A phenylalanine next to a leucine on a surface loop is the most distinctive feature of this site on the target, a heavy metal-associated domain protein from Anaerococcus. The binder is an 86-residue minibinder. All the structures and binding effects described here come from prediction, with nothing measured at the bench.

Target sequence: MKKKFKIEGLLCANCGNKIEEEIKNLAGVNDANVSFLTEKVKLDLADDANVDEILDMCNKIADKIEPGSKIISK

Starting binder: SEANNDPAKLQENPENAKVIIRIAAKLRKLVEERLDALKADPSEKKIQAVVKEMEAVIDKEAAGSDERIRILFKKSAPTIIKEPLY

Predicted structure:
Amino acid sequence: MKKKFKIEGLLCANCGNKIEEEIKNLAGVNDANVSFLTEKVKLDLADDANVDEILDMCNKIADKIEPGSKIISK
Amino acid sequence: SEANNDPAKLQENPENAKVIIRIAAKLRKLVEERLDALKADPSEKKIQAVVKEMEAVIDKEAAGSDERIRILFKKSAPTIIKEPLY
């Protein structure tokens, strides 16, 4: 299943690229894209993935690589 | 080819990275300042007026820099202002 979110506080494209690479390694994530220019996170998740748990892990990655960044759930 | 569509590749050059980060910050601030008015009236005419303001910022801040930076931001400007309206 495909999901789209906004990431706030992303200061550089290299940080976005590193966040994307680490998200791709998470269990339940088939693919990920993090766009610095549009502040968008696109996730391709396993059909049985727990989206809230994955978002929590994504936000830990974002905070580690770019402190002050946050992926916004709605 | 990939450099035109990937700001991370352009940012591999440190001078390009500085310019790209500065432009992105200024465009995000401009969007933030215009967002309340656009949410109240999201007409295409008003959206395009903000896009023209963004293009002016891009032209000014990218002057003297790699031409691909200006092209990248001008191609992305409509998407940048429209994204937060959803």

Each step mutates the parent, meaning the best design so far, and is compared with it. Residues belong to the binder unless marked as the target's.

## Step 1: P7M/Y86N

P7 is in helix 1 and Y86 ends the chain; neither has dependable contacts, because the starting binder cannot be placed reliably. The pair is expected to enhance affinity greatly and becomes the parent. M7 rests against target F36 and L37, while N86 only grazes target K4. Replacing a helical proline with a flexible hydrophobic residue plausibly helps, but the two mutations cannot be credited separately.

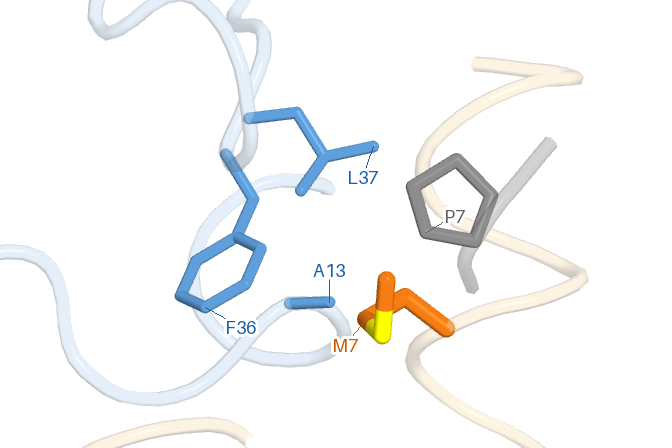
P7M near target A13, F36 and L37, with the old side chain in gray, the new one in orange and target residues in blue. These views use one predicted model apiece and draw its polar contacts as dashes; the discussion ignores those that don't recur across predictions.

## Step 2: A8T

In helix 1, A8 lies against target A13 and N14. Threonine is expected to reduce affinity, so alanine stays. T8 hydrogen-bonds to the backbone of target N14 but no longer packs against target A13. A beta-branched side chain may fit poorly where the two helices meet.

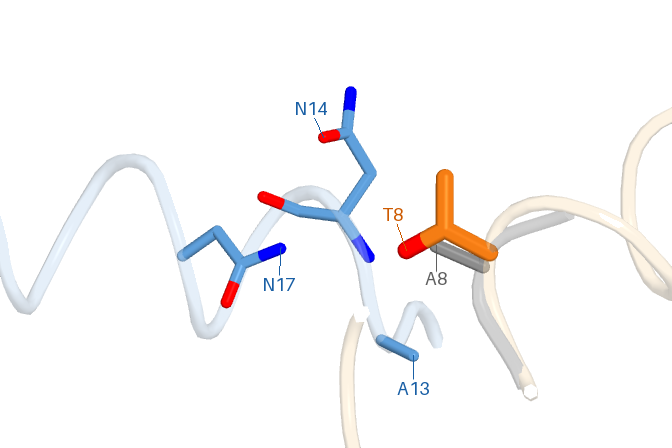
A8T beside target A13, N14 and N17.

## Step 3: N4S

N4, also in helix 1, contacts target A13 and hydrogen-bonds to target N17 and the backbone of target V34 and F36. A large reduction in affinity is expected, and the parent stands. S4 makes only glancing contact, and the backbone bonds from S1 to target N17 and E20 also disappear. Serine is probably too short to bridge the groups that the asparagine amide reaches.

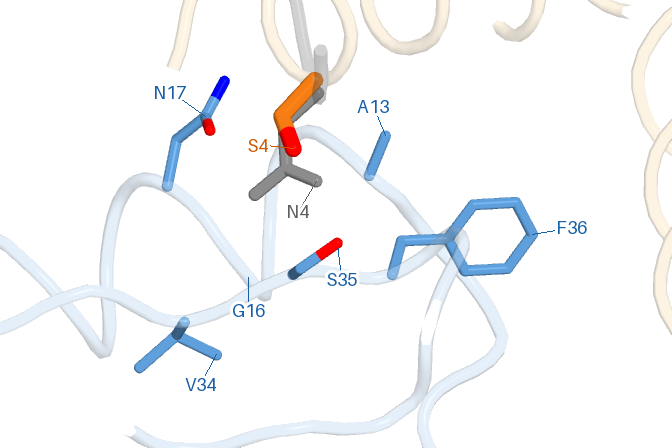
N4S with target A13, G16, N17, V34, S35 and F36.

## Step 4: I21Y

From helix 2, I21 leans on target L11. Tyrosine here is expected to reduce affinity sharply and is dropped. Y21 still meets the same leucine, so the contacts do not explain the loss, though the ring may be too bulky for the space.

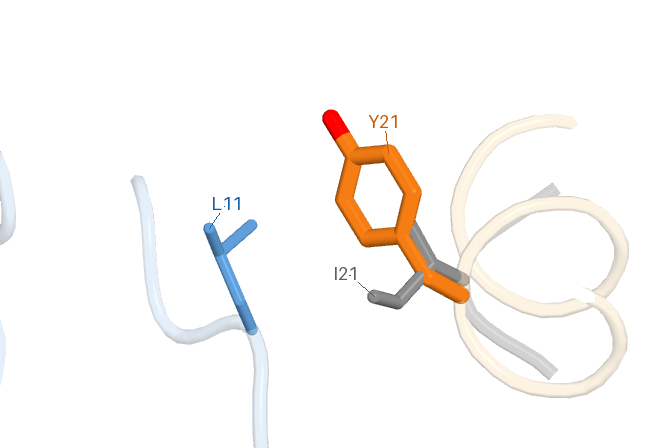
I21Y next to target L11.

## Step 5: S76Y

S76 in helix 4 just brushes target L37. The mutation is expected to enhance affinity and joins the parent. Y76 packs against that leucine, probably covering hydrophobic surface that serine leaves open. Elsewhere, A24 meets target F36, R28 bonds to the backbone of target L37 and the N86 backbone bonds to target K4. S1 loses its backbone bonds, and E83 leaves target K40.

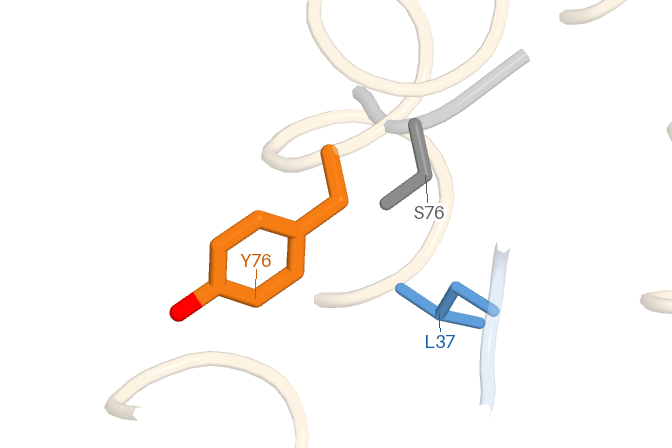
S76Y alongside target L37.

## Step 6: I21S

This mutation puts a small polar residue where I21 touches target L11. Reduced affinity is expected, so isoleucine is retained. S21 has no consistent partner, and A24 comes away from target F36. Taken with the tyrosine result, this suggests a need for a medium-sized hydrophobic side chain.

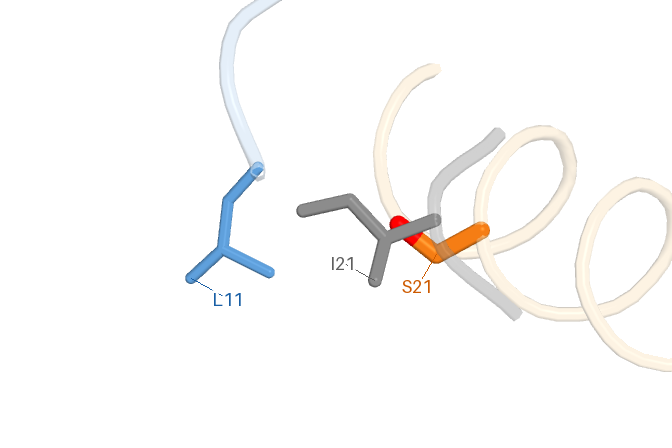
I21S shown with target L11.

## Step 7: Y76V/E83K

Both positions are in helix 4: Y76 covers target L37, while E83 packs against and hydrogen-bonds to target T38 and forms a salt bridge with target K42. Together the mutations are expected to reduce affinity greatly, and neither is kept. V76 still reaches target L37, although I80 no longer does, and K83 puts a positive charge near target K42. Repulsion and poorer packing could both contribute.

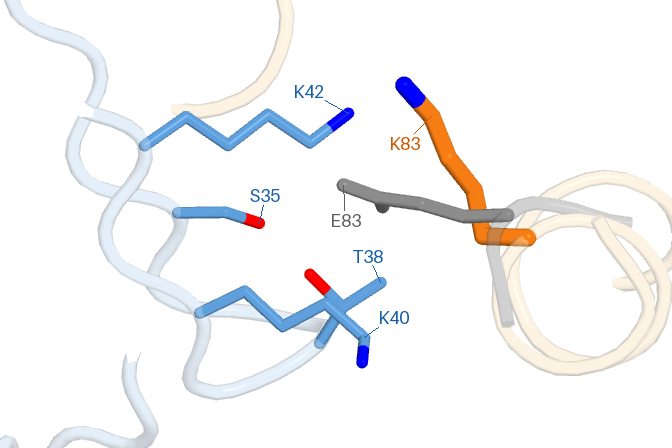
E83K among target S35, T38, K40 and K42.

## Step 8: S1R

The N-terminal S1 makes only faint contact with target N17, E20 and N33. With arginine, affinity is expected to fall, leaving the parent as it is. R1 skims the same residues without forming a salt bridge to target E20, and A24 loses target F36. The longer side chain seems to gain nothing, but the cause of the decline is unclear.

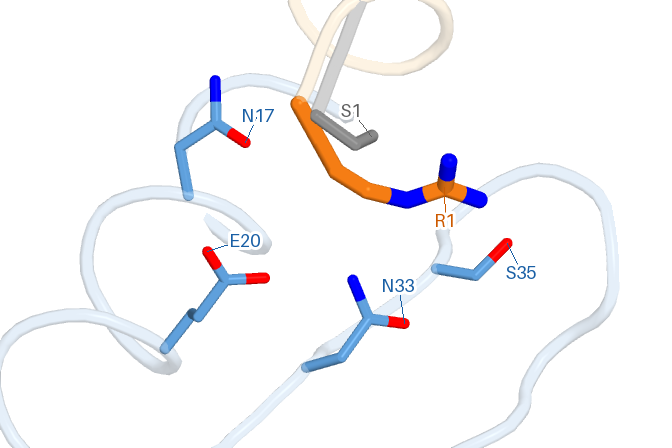
S1R near target N17, E20, N33 and S35.

## Step 9: P84M

P84, late in helix 4, has no persistent contact with the target. Methionine is expected to enhance affinity and is carried forward. M84 packs against target T38, as R28 and I80 now do, and R28 also settles against target L37. The A24 contact with target F36 and the E83 salt bridge to target K42 are lost. Better burial of the target loop may explain the gain, perhaps helped by removing a helical proline.

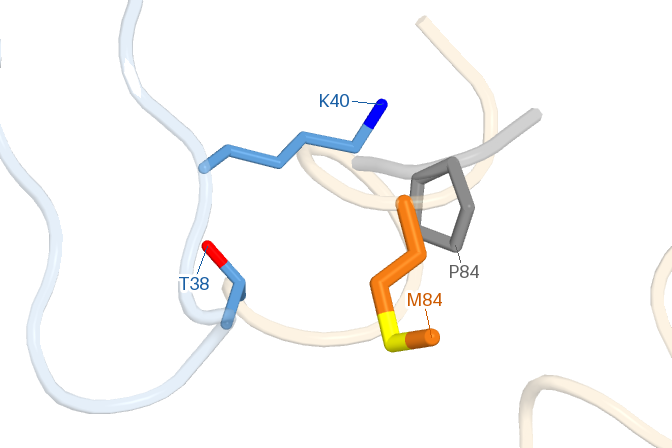
P84M beside target T38 and K40.

## Step 10: N4K/R28N

N4 bonds to target N17 and the backbone of target V34 and F36. R28, in helix 2, lies along target L37 to E39, bonds to the backbone of target F36 and L37, and forms a salt bridge with target E39. The double mutation is expected to reduce affinity substantially and is set aside.

K4 gains a salt bridge to target E20 but loses the hydrogen bond to target N17, while N28 has no charge to pair with target E39. Neither bonds to the backbone of target F36. Disrupting this polar network is the likely cost, though each mutation's share is unknown.

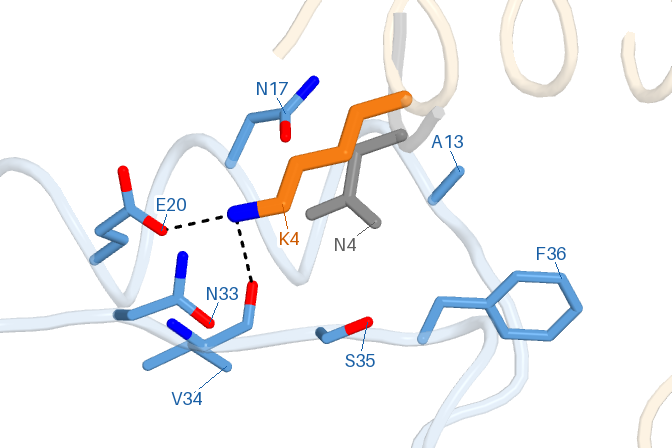
N4K with nearby target residues, including N17, E20, V34, S35 and F36.

## Step 11: A3L/I21M

A3 in helix 1 scarcely reaches target L37, and I21 sits against target L11. Expected affinity drops steeply, so both mutations are discarded. L3 now packs against target L37 and M21 adds target F36, but Y76 loses target L37 and R28 loses its bond to the backbone of target F36. The added bulk at either position may displace more useful interactions.

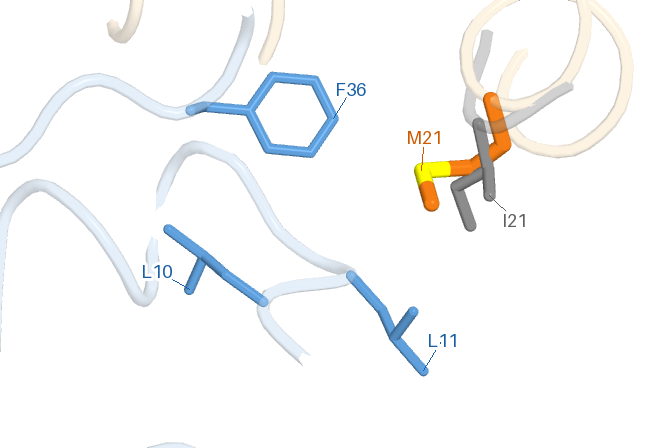
I21M near target L10, L11 and F36.

## Step 12: Y76I

Isoleucine replaces the Y76 ring that lies on target L37. This is expected to reduce affinity by a wide margin, and tyrosine stays. I76 keeps the leucine contact, but I80 loses target L37 and T38, and target F36 meets I21 and A24 in place of M7. A shorter, beta-branched residue may change how helix 4 sits on the loop.

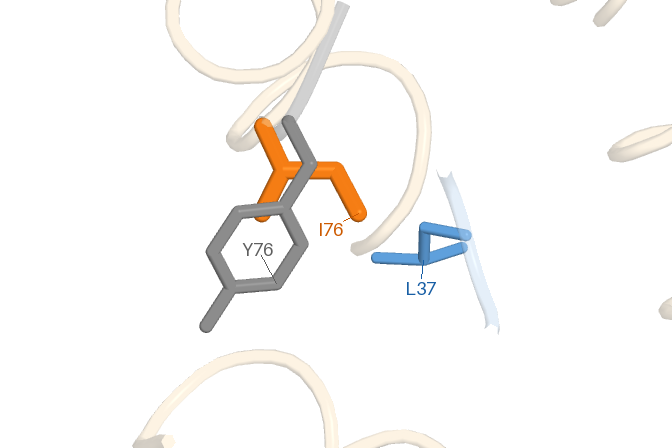
Y76I beside target L37.

## Step 13: Q11E

Q11 in helix 1 hydrogen-bonds to the backbone of target L11 and A13. Glutamate is expected to reduce affinity and is not adopted. E11 contacts target C12 and A13 and bonds to the backbone of target A13 and N14, while M7 loses target F36. Unlike glutamine, a charged glutamate cannot donate a hydrogen bond, which may explain the lost link to target L11.

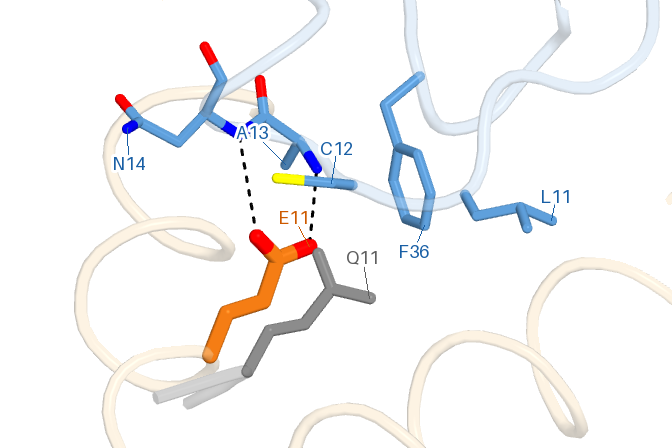
Q11E with target L11, C12, A13, N14 and F36.

## Step 14: Y76A

Here Y76, a partner of target L37, is trimmed to a methyl group. The expected result is much lower affinity, so the parent is unchanged. A76 hardly reaches the leucine, and M7 loses target F36. Since alanine suits helices well, the loss probably reflects missing side-chain packing.

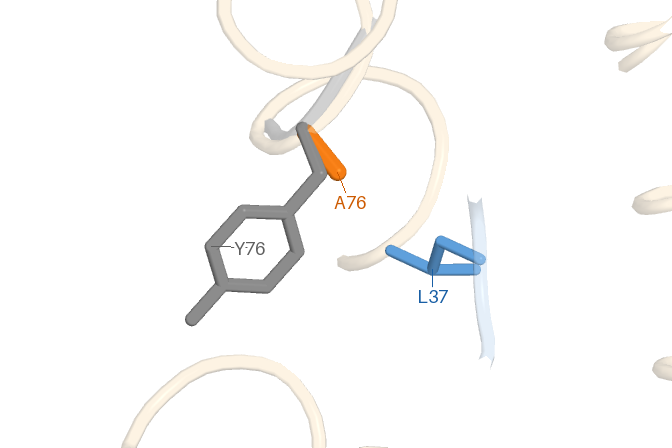
Y76A shown with target L37.

## Step 15: N86S

The terminal N86 uses its backbone to hydrogen-bond to target K40. Affinity is expected to stay about the same, and the parent keeps asparagine. S86 preserves that bond and adds one to target K42. An extra hydrogen bond at a presumably mobile chain end may be worth little.

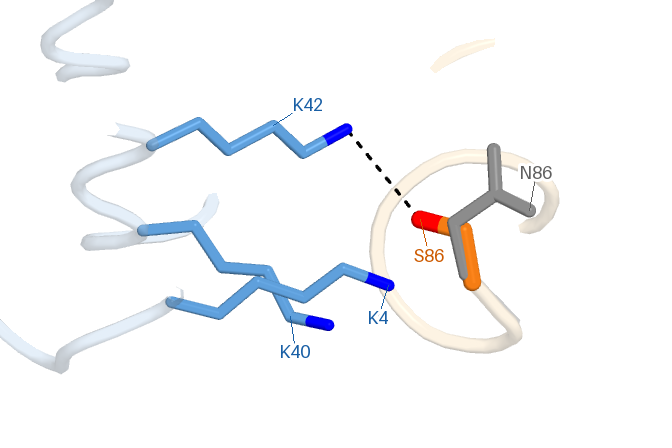
N86S near target K4, K40 and K42.

## Step 16: Y76L

Leucine takes the place of Y76 opposite target L37. The swap is expected to reduce affinity, though less than isoleucine or alanine, and is not kept. L76 packs against target L37, with no contacts lost elsewhere. Bulk without beta-branching seems to preserve the arrangement, while tyrosine probably covers more surface.

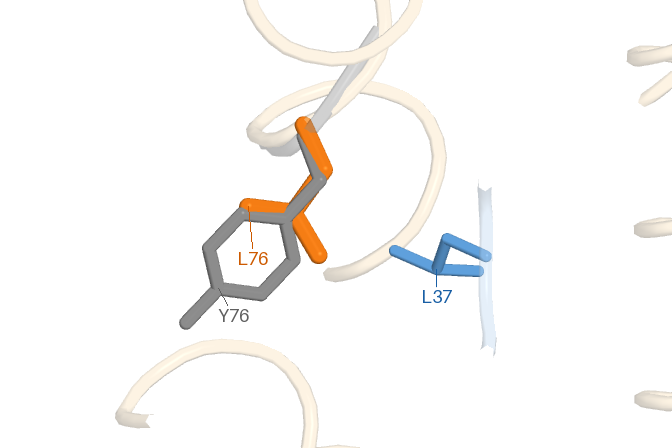
Y76L next to target L37.

## Step 17: R28P

R28 runs along the target loop, bonding to the backbone of target F36 and L37 and pairing with target E39. Proline is expected to reduce affinity severely, so arginine remains. P28 touches target T38 and E39 but makes none of those polar interactions, and E83 loses its bonds to target S35 and T38. These losses probably drive the result, and proline may also distort helix 2.

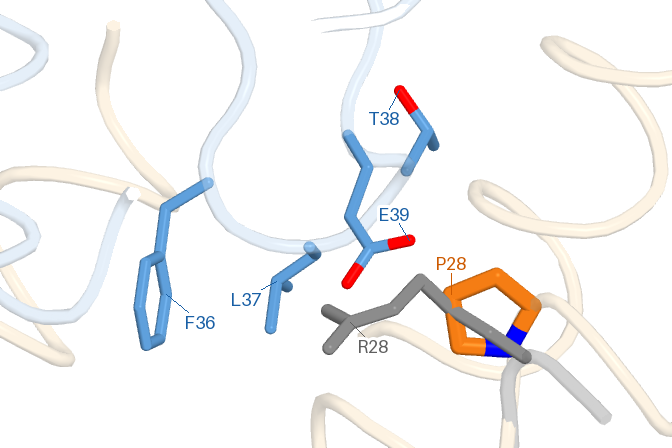
R28P alongside target F36, L37, T38 and E39.

## Step 18: A3G

A3 has only marginal contact with target L37. Glycine is expected to leave affinity essentially unchanged, and the parent keeps alanine. G3 is similarly peripheral, while S1 picks up contacts with target E20, N33 and S35. The methyl group appears to contribute little.

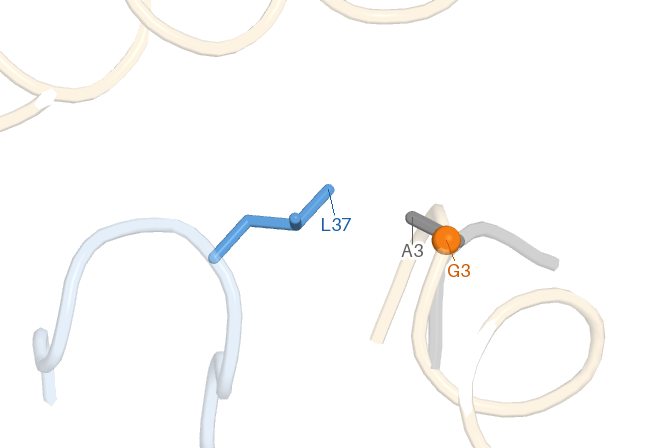
A3G near target L37.

## The best design and what the target favors

The best design is the parent from step 9, carrying P7M/S76Y/P84M/Y86N. Its interface is predicted with confidence, and its expected affinity is far above that of the start.

Final binder: SEANNDMAKLQENPENAKVIIRIAAKLRKLVEERLDALKADPSEKKIQAVVKEMEAVIDKEAAGSDERIRILFKKYAPTIIKEMLN

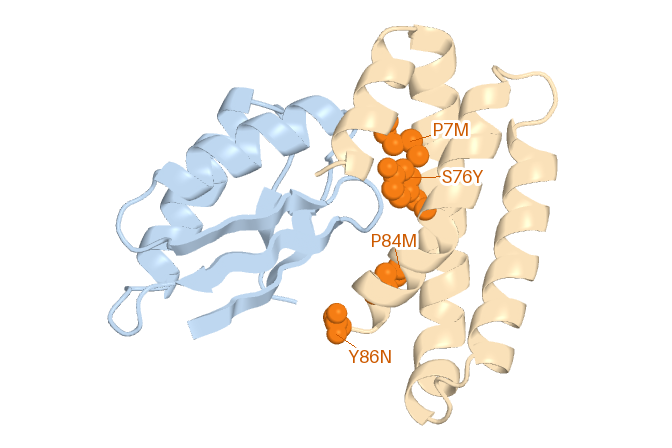
The final complex, with the target in pale blue, the binder in pale orange and the side chains that differ from the start as orange spheres.

The predictions favor a hydrophobic cover over target F36, L37 and T38, supplied by M7, I20, F73, Y76, I80 and M84. Position 76 does best with tyrosine among the residues tried, and methionine outranks proline at 84. Nearby, the preference is for a medium-sized I21 against target L11 and a small A8 against target A13 and N14. The roles of I20, F73 and I80 rest on modelled contacts alone.

Around that patch, the predictions favor polar side chains that reach the target's backbone: the amides of N4 and Q11, and R28, which also pairs with target E39. N5 bonds to target N17, and E83 to target S35 and T38. There is some freedom at the edges, where G3 and S86 are tolerated.

The predictions argue against shortening N4, making position 11 acidic, putting proline at 28, or using small or beta-branched residues at 76. A positive charge near target K42 is also suspect, although it is only tried alongside another mutation. Several variants gain a contact and still lose predicted affinity, so weigh each new interaction against what it displaces.